User: How does a nanobody grip a helical surface where exposed hydrophobic side chains lie among charged ones? My target is an anti-anti-sigma regulatory factor from Acidobacteriota.

Target: MERLPSGGRQEPPGMTEAAVVYAGNYLNRLSGERIERECRLRLEAGCRTLIVNFRDTELVNSIGISILLGIIDIAQQYNASVTFAEVNAQTAALFEMLGLTRYVSLVQGESATNGPRPIWPMDC

Starting nanobody: QVQLVESGGALVQPGGSLRLSCAASGFTVSKNFMRWYRQAPGKEREWVAGMAAIRAFTSYEDSVKGRFTISRDDARNTVYLQMNSLKPEDTAVYYCNVFLTREYWGQGTQVTVSS

Predicted complex (target, then binder):
Amino acid sequence: MERLPSGGRQEPPGMTEAAVVYAGNYLNRLSGERIERECRLRLEAGCRTLIVNFRDTELVNSIGISILLGIIDIAQQYNASVTFAEVNAQTAALFEMLGLTRYVSLVQGESATNGPRPIWPMDC
Amino acid sequence: QVQLVESGGALVQPGGSLRLSCAASGFTVSKNFMRWYRQAPGKEREWVAGMAAIRAFTSYEDSVKGRFTISRDDARNTVYLQMNSLKPEDTAVYYCNVFLTREYWGQGTQVTVSS
């Protein structure tokens, strides 16, 4: 299968364009597979900057972590960057302990629960 | 051309062990997220184990953790699933999986655990 319809884009979006995918409250096998599929679709459509947003995320299990690493692996095949955004302190500490921060940009949120949802860059 | 070929499935007694192999061609196993799934009769296909390229990070479904081990042999471009302490509920067709530009599956290998 050829990579139609992505033939209309000349270059990846700039730093102000990104595909934003939300991890949800509990990142596990089911939700992880959902966000992995969403990331695949965005990459196939030509997006080269992915943001996985953890604003609402309270729990992450080991399968969810494995799937996040798989998303990074897939993105590398597309020469795309991945950022984990709005990560709370507990989840950020876990990611740092596991060494994930060597592979993705991590942007911490101040609080997951009470702010208005931020306006992210233009959607891919 | 991408190809995944599973082998090693057999009939074993409860408590037994098996090692499944997934021989890959057309891509490099050590640079990709490799996964094992299984599908029991009348059930949906379920994730069993995964190995990311990054740090060869492994993870397992709770029901197999401690009993199953995913590994790879980079020189042979092959992924393995070592299955110990097998139970009747492990009976399923086991599939190897990779996502490249699209998702690829092997044909599967049957594991049957029965006395």
């Amino acid at each position: 299968m050829e990579r139609l319809p992505s033939g209309g884009r000349q270059e990846p979006p700039g730093m102000t364009e990104a595909a934003v995918v939300y991890a949800g409250n509990y990142l596990n096998r089911l939700s992880g597979e959902r966000i992995e599929r969403e990331c695949r679709l965005r990459l196939e459509a030509g997006c080269r900057t992915l943001i996985v947003n953890f604003r609402d995320t309270e729990l992450v299990n080991s399968i969810g972590i494995s799937i996040l690493l798989g998303i990074i692996d897939i993105a590398q095949q597309y020469n795309a960057s991945v950022t984990f955004a709005e990560v709370n302190a507990q989840t950020a500490a876990l990611f740092e302990m596991l060494g994930l921060t060597r592979y993705v940009s991590l942007v911490q949120g101040e609080s997951a629960t009470n702010g208005p949802r931020p306006i992210w860059p233009m959607d891919c | 051309q991408v190809q995944l070929v599973e082998s090693g499935g057999a009939l074993v007694q409860p408590g037994g062990s098996l090692r499944l192999s997934c021989a890959a061609s057309g891509f490099t196993v050590s640079k990709n997220f490799m996964r094992w799934y299984r599908q029991a009769p009348g059930k949906e296909r379920e994730w069993v184990a995964g190995m990311a390229a990054i740090r060869a990070f492994t993870s397992y479904e709770d029901s197999v953790k401690g009993r199953f081990t995913i590994s790879r042999d980079d020189a042979r471009n092959t992924v393995y699933l070592q299955m110990n302490s097998l139970k009747p509920e492990d009976t399923a067709v086991y599939y190897c999986n990779v996502f490249l530009t699209r998702e690829y599956w092997g044909q599967g290998t049957q594991v049957t655990v029965s006395s």

Model: It has to cover the greasy surface without burying charges that lack partners. All structures and outcomes here come from computational prediction, not from an assay. Numbering runs sequentially along each chain, without an antibody scheme.

User: Could N32Y and F33Y in CDR1 give the binder a tighter hold?

Model: No, the predicted hold is far looser. Originally, N32 hydrogen-bonds to target Q77, and F33 lies against target S66, I67, G70 and D73. The variant has no reliable pose, so the cause is unclear.

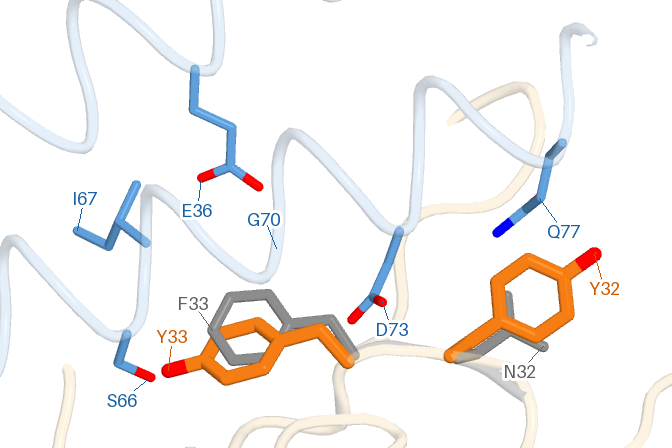
N32Y and F33Y overlaid on the earlier pose near target G70 and Q77, with old side chains gray, new ones orange and target residues blue. The close-ups each come from a single predicted structure, whose polar contacts are dashed; some don't hold up in repeat predictions, and the text doesn't count them.

User: Would K31Q, I54V, F57L and T101A together change binding?

Model: Yes, it is predicted to be much weaker, with no dependable pose. In CDR2, I54 covers target L69, I72 and Y103, while F57 covers target I65, S66 and L69. Shrinking both may cost hydrophobic contact, though the peripheral K31Q and T101A could contribute.

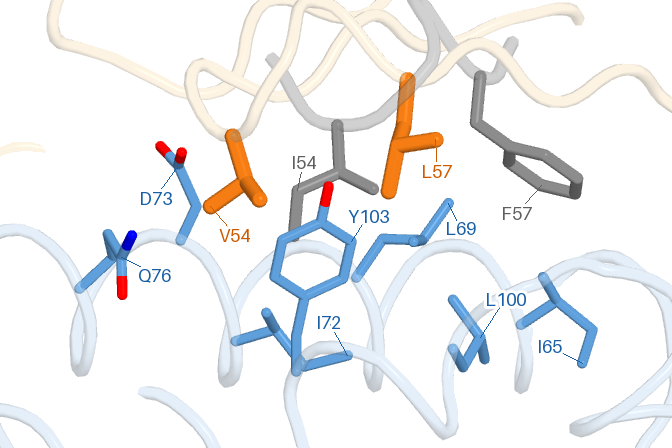
I54V and F57L near target I65, L69, I72 and Y103.

User: What would you expect from F33Y alone?

Model: Expect far weaker binding, with the placement uncertain. Target G70 has no side chain, so a ring can sit close to the helix, perhaps leaving little room for an added hydroxyl in this design.

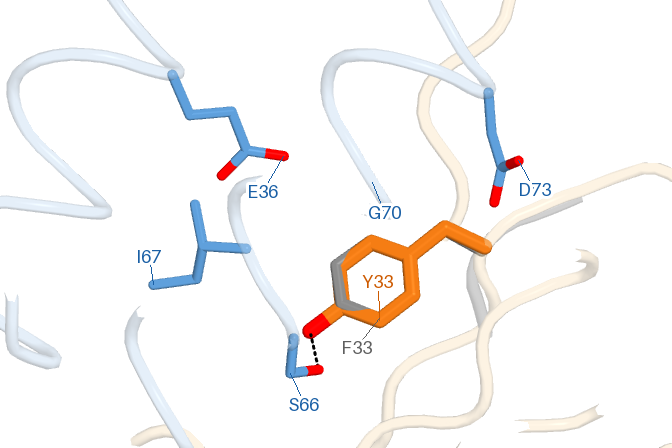
F33Y near target S66, I67, G70 and D73.

User: Could F33H tighten the hold?

Model: No, the modelled hold loosens. Histidine hydrogen-bonds to the target's G70 backbone and trades target I67 for L69, while binder F57 loses target S66. The polar bond apparently cannot replace phenylalanine's packing.

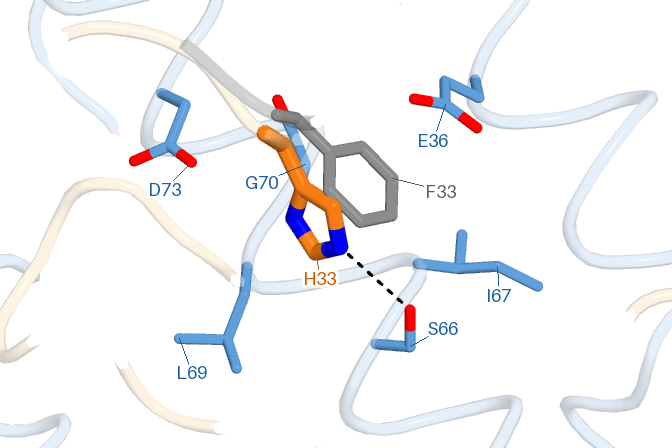
F33H near target I67, L69 and G70.

User: Would F33Y with L100D in CDR3 bind any differently?

Model: Yes, far more weakly in the prediction, without a settled pose. Binder L100 only grazes target Q77 and Y78, and F33Y already causes a large loss alone.

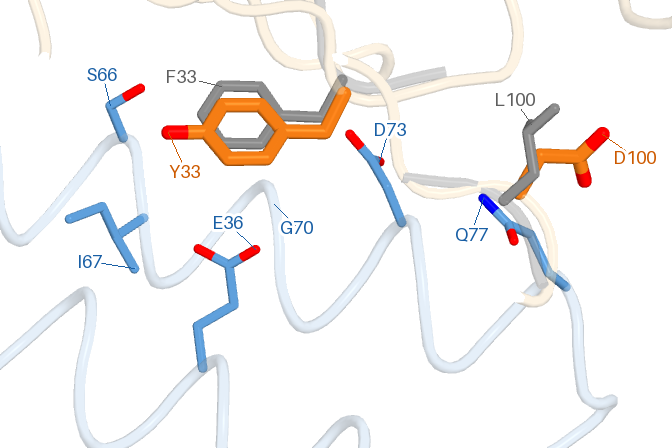
F33Y and L100D near target G70, D73 and Q77.

User: What would you expect from F33Y, R35L, A53I and L100V?

Model: Expect much weaker binding. R35L removes a salt bridge to target E36, and A53I adds bulk where the binder's backbone bonds to target D73. With F33Y present and no trustworthy pose, their costs cannot be separated.

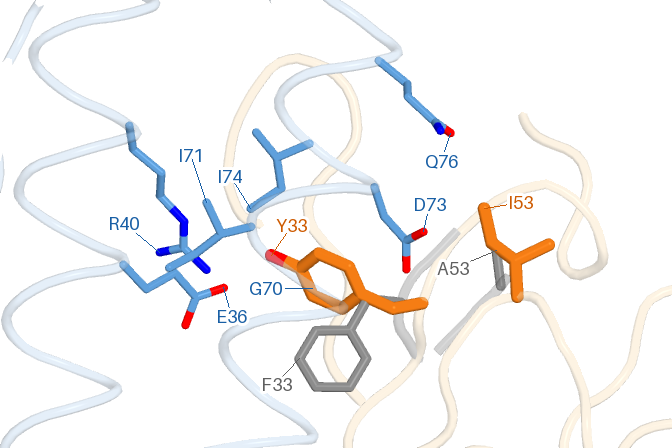
F33Y and A53I overlaid on the earlier pose near target G70 and D73.

User: Could R35N, G50M, S59D and L100D strengthen the grip?

Model: No, the predicted grip weakens, and the binder sits differently. R35's salt bridge goes, as do S59's contacts with target I63 and S66. Instead, M50 meets target L69 and D59 hydrogen-bonds to target Y103, apparently too little compensation.

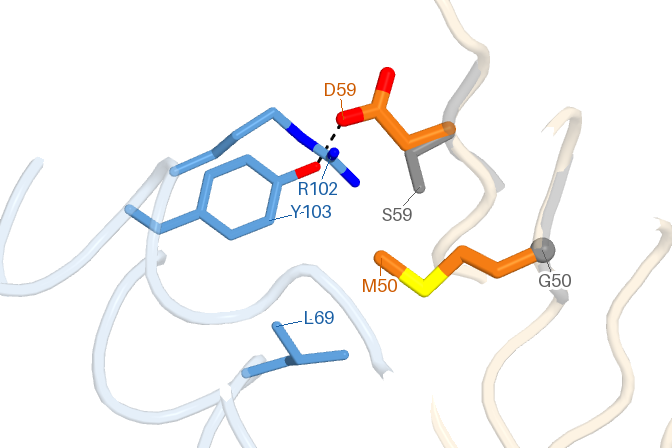
S59D and G50M near target L69 and Y103, with the old binder overlaid on the new pose.

User: Would F33N, I54F, R55K and F99L alter binding?

Model: Yes, computed binding falls sharply, leaving no clear pose. The variant removes F33's ring and that of F99, which rests on target R40 and I74. Lost aromatic packing is plausible, but no substitution is isolated.

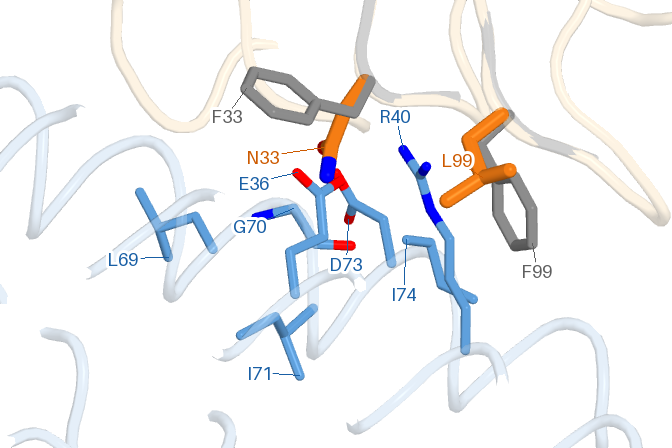
F33N and F99L overlaid on the earlier pose near target R40, G70 and I74.

User: What should I expect from A53P, I54G, R55G and T101S?

Model: Expect far weaker binding, with no reliable placement. Proline lacks a backbone NH, which might disrupt A53's bond to target D73. The glycines remove I54's hydrophobic side chain and probably make CDR2 floppier.

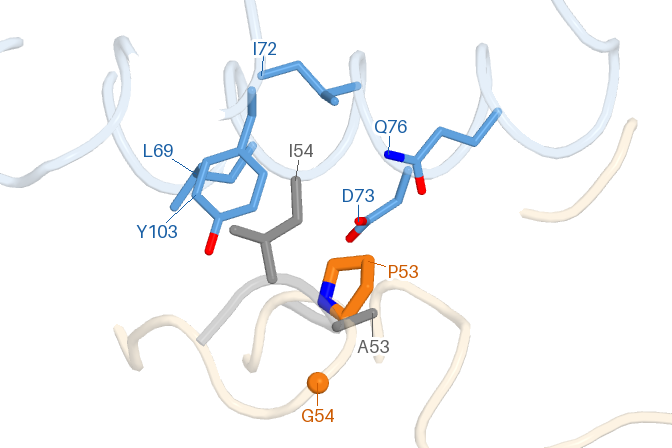
I54G and A53P overlaid on the earlier pose near target L69, I72 and D73.

User: Could T101S alone give a tighter hold?

Model: No, the predicted hold stays similar. Both side chains merely brush target E44 and Y78, so threonine's methyl seems dispensable. The starting design remains the running best.

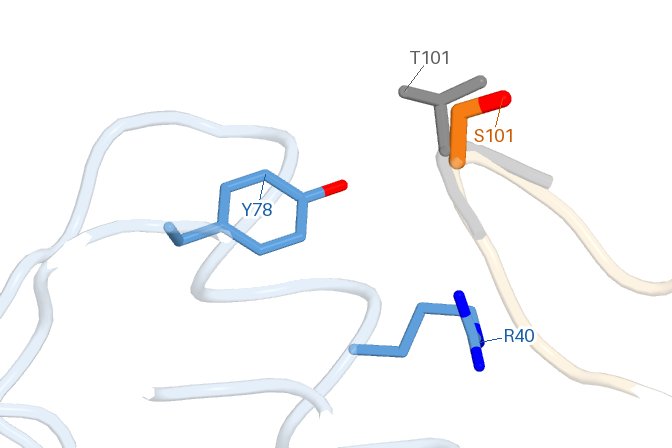
T101S near target R40 and Y78.

User: Would R55L with F57Y bind differently from the running best?

Model: Yes, more strongly by prediction, and both carry forward. R55's hydrogen bond to the target's L98 backbone gives way to leucine resting against target Y103. Y57 keeps phenylalanine's contacts and also reaches target S62. Broader packing may explain the gain, though either substitution could be responsible.

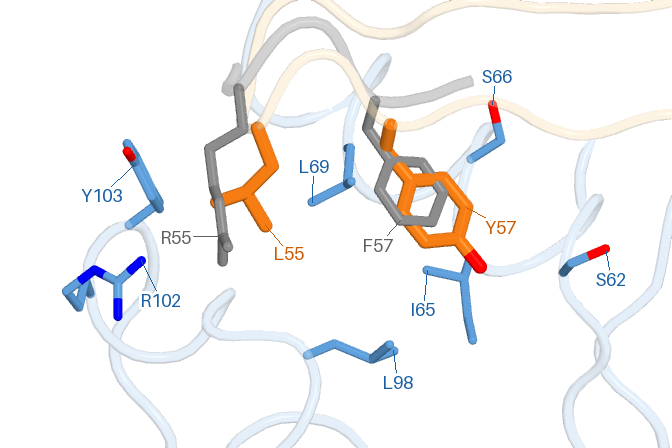
R55L and F57Y near target S62, L69, L98 and Y103.

User: What would you expect from F33Y on this new background?

Model: Expect weaker binding. Y33 hydrogen-bonds to target S66 and keeps its ring on I67 and G70. However, binder I54 loses contact with target D73, and binder S59 with target S62, which may outweigh the bond.

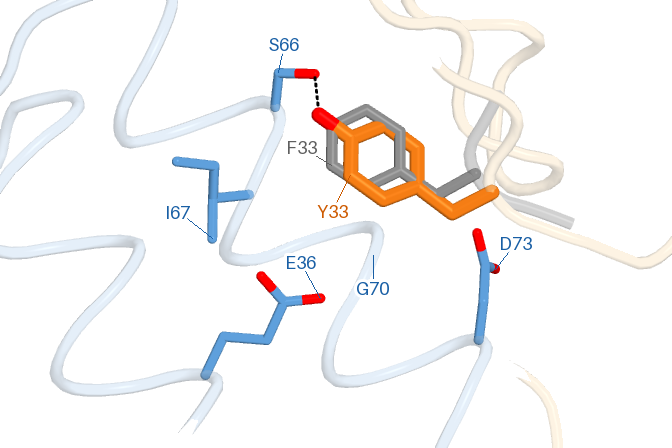
F33Y beside target S66, I67, G70 and D73.

User: Could F33Y with T101S tighten the hold?

Model: No, the modelled hold is looser. Y33 again bonds to target S66, and position 101 goes from glancing contacts to a backbone hydrogen bond with target Y78. Binder S59 again loses target S62. Extra hydrogen bonds do not guarantee improvement.

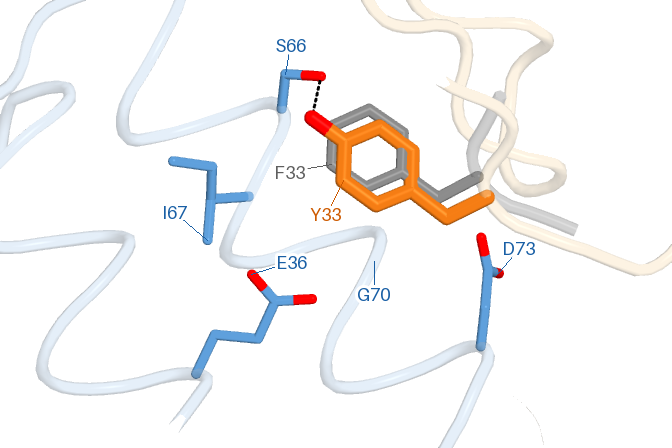
F33Y with target S66, I67 and G70.

User: Would N32Y alone change binding?

Model: No, predicted binding is essentially unchanged. Tyrosine lies against target Q77 instead of hydrogen-bonding to it, and binder A53 loses its backbone bond to target D73. The exchange seems even, and it is not kept.

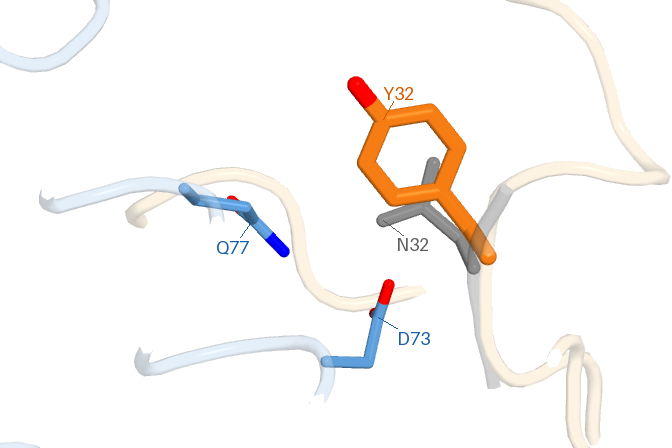
N32Y near target D73 and Q77.

User: What would you expect from N32Y, F33Y, A56S and L100T together?

Model: Expect stronger binding, probably, and all four join the running best. Y32 rests on target Q77, while Y33 both packs against and bonds to target S66. Binder I54 gains a backbone bond to target D73 but loses packing there and on L69. S56 has no lasting contact, and T100 only skims target Y78.

Since F33Y alone hurts and N32Y alone is neutral, the gain seems to depend on the other substitutions or on the combination. The contacts do not settle which.

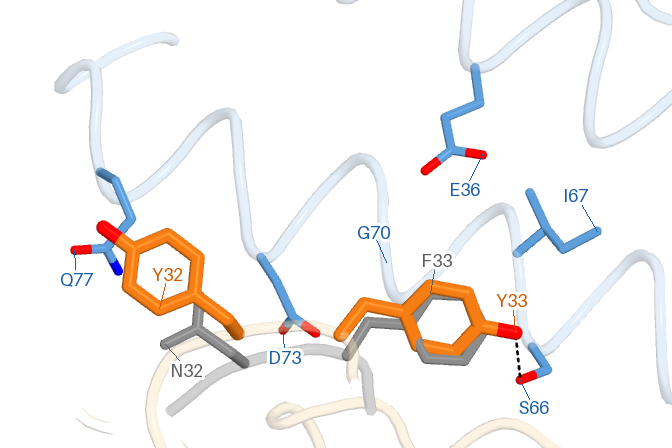
N32Y and F33Y near target S66, G70, D73 and Q77.

User: Could Y33I, Y57V, F99W and T100F improve the grip?

Model: No, the predicted grip is far looser, with no credible pose. Smaller branched side chains replace the rings covering the target helix from I65 to G70, while CDR3 gains bulk near target I74 and Y78. Either gaps or crowding could be responsible.

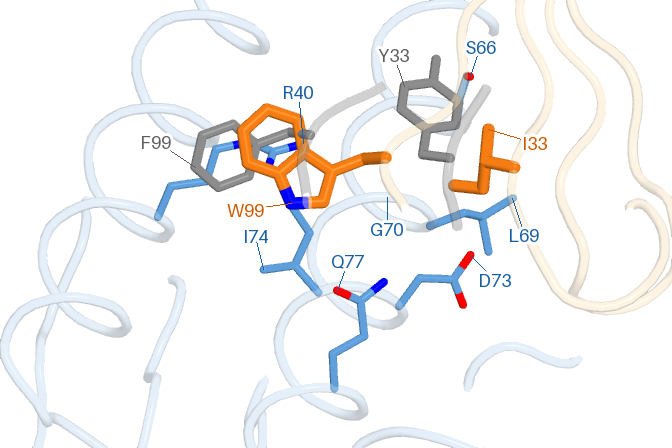
Y33I and F99W near target R40, S66, G70 and I74.

User: Would E103D in CDR3 make any difference?

Model: Yes, predicted binding is stronger, so it is kept. Binder E103 pairs with target R40 in the starting design but has no steady partner in the running best. D103 restores the salt bridge, suggesting that the shorter side chain positions the same charge better.

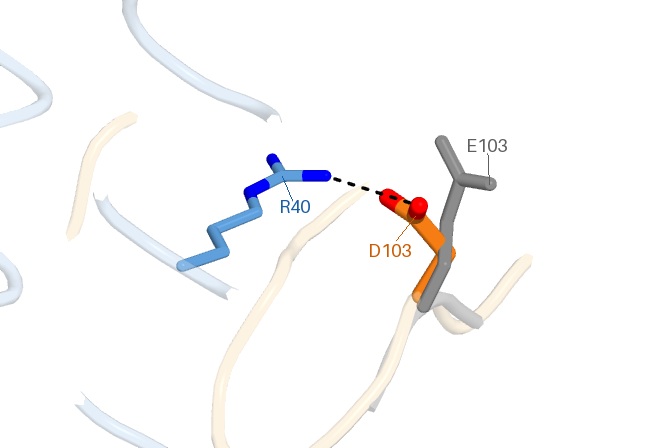
E103D near target R40.

User: What would you expect from Y57I with S59Q?

Model: Expect much weaker binding, with an unresolved pose. Y57 covers target I65, S66 and L69, while S59 touches target I63 and hydrogen-bonds to S66. Losing the ring or lengthening the serine could spoil that fit.

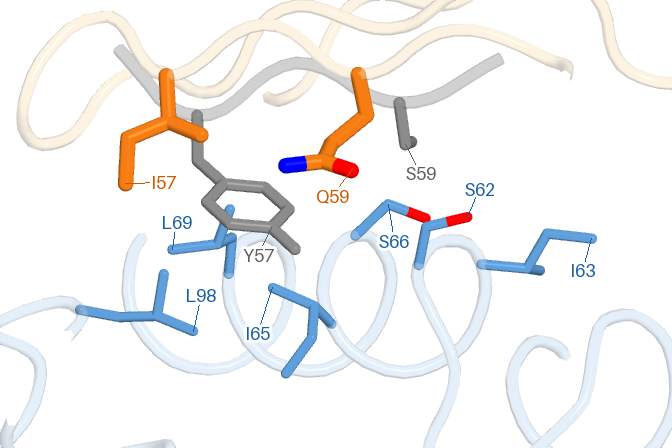
Y57I and S59Q near target I63, I65, S66 and L69.

User: Which design is best overall?

Model: The one carrying N32Y, F33Y, R55L, A56S, F57Y, L100T and E103D. It is predicted to bind far better than the start, with a confidently modelled interface.

Final nanobody: QVQLVESGGALVQPGGSLRLSCAASGFTVSKYYMRWYRQAPGKEREWVAGMAAILSYTSYEDSVKGRFTISRDDARNTVYLQMNSLKPEDTAVYYCNVFTTRDYWGQGTQVTVSS

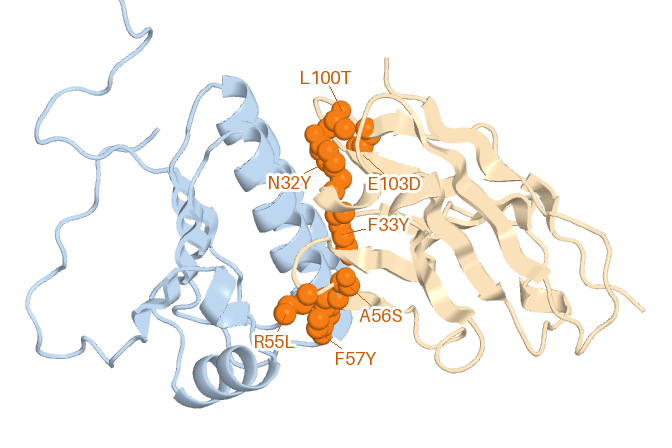
The final complex, with the target pale blue, the binder pale orange and side chains that differ from the start as orange spheres.

User: What does this target want from a binder?

Model: The predictions favor aromatic rings at binder positions 33 and 57, lying along the target helix from I65 to G70. Beside them, hydrophobic I54 and L55 cover target I72 and Y103, and F99 covers target R40 and I74. Polar anchors surround this packing: the CDR2 backbone bonds to target D73, the small S59 to target S66, R35 to target E36, and D103 to target R40.

They disfavor variants that remove those rings, put proline and glycines at 53 to 55, or replace R35 or S59, although most of that evidence comes from grouped substitutions. Tyrosine at 33 is favored only alongside N32Y, A56S and L100T, so avoid judging a substitution apart from its background.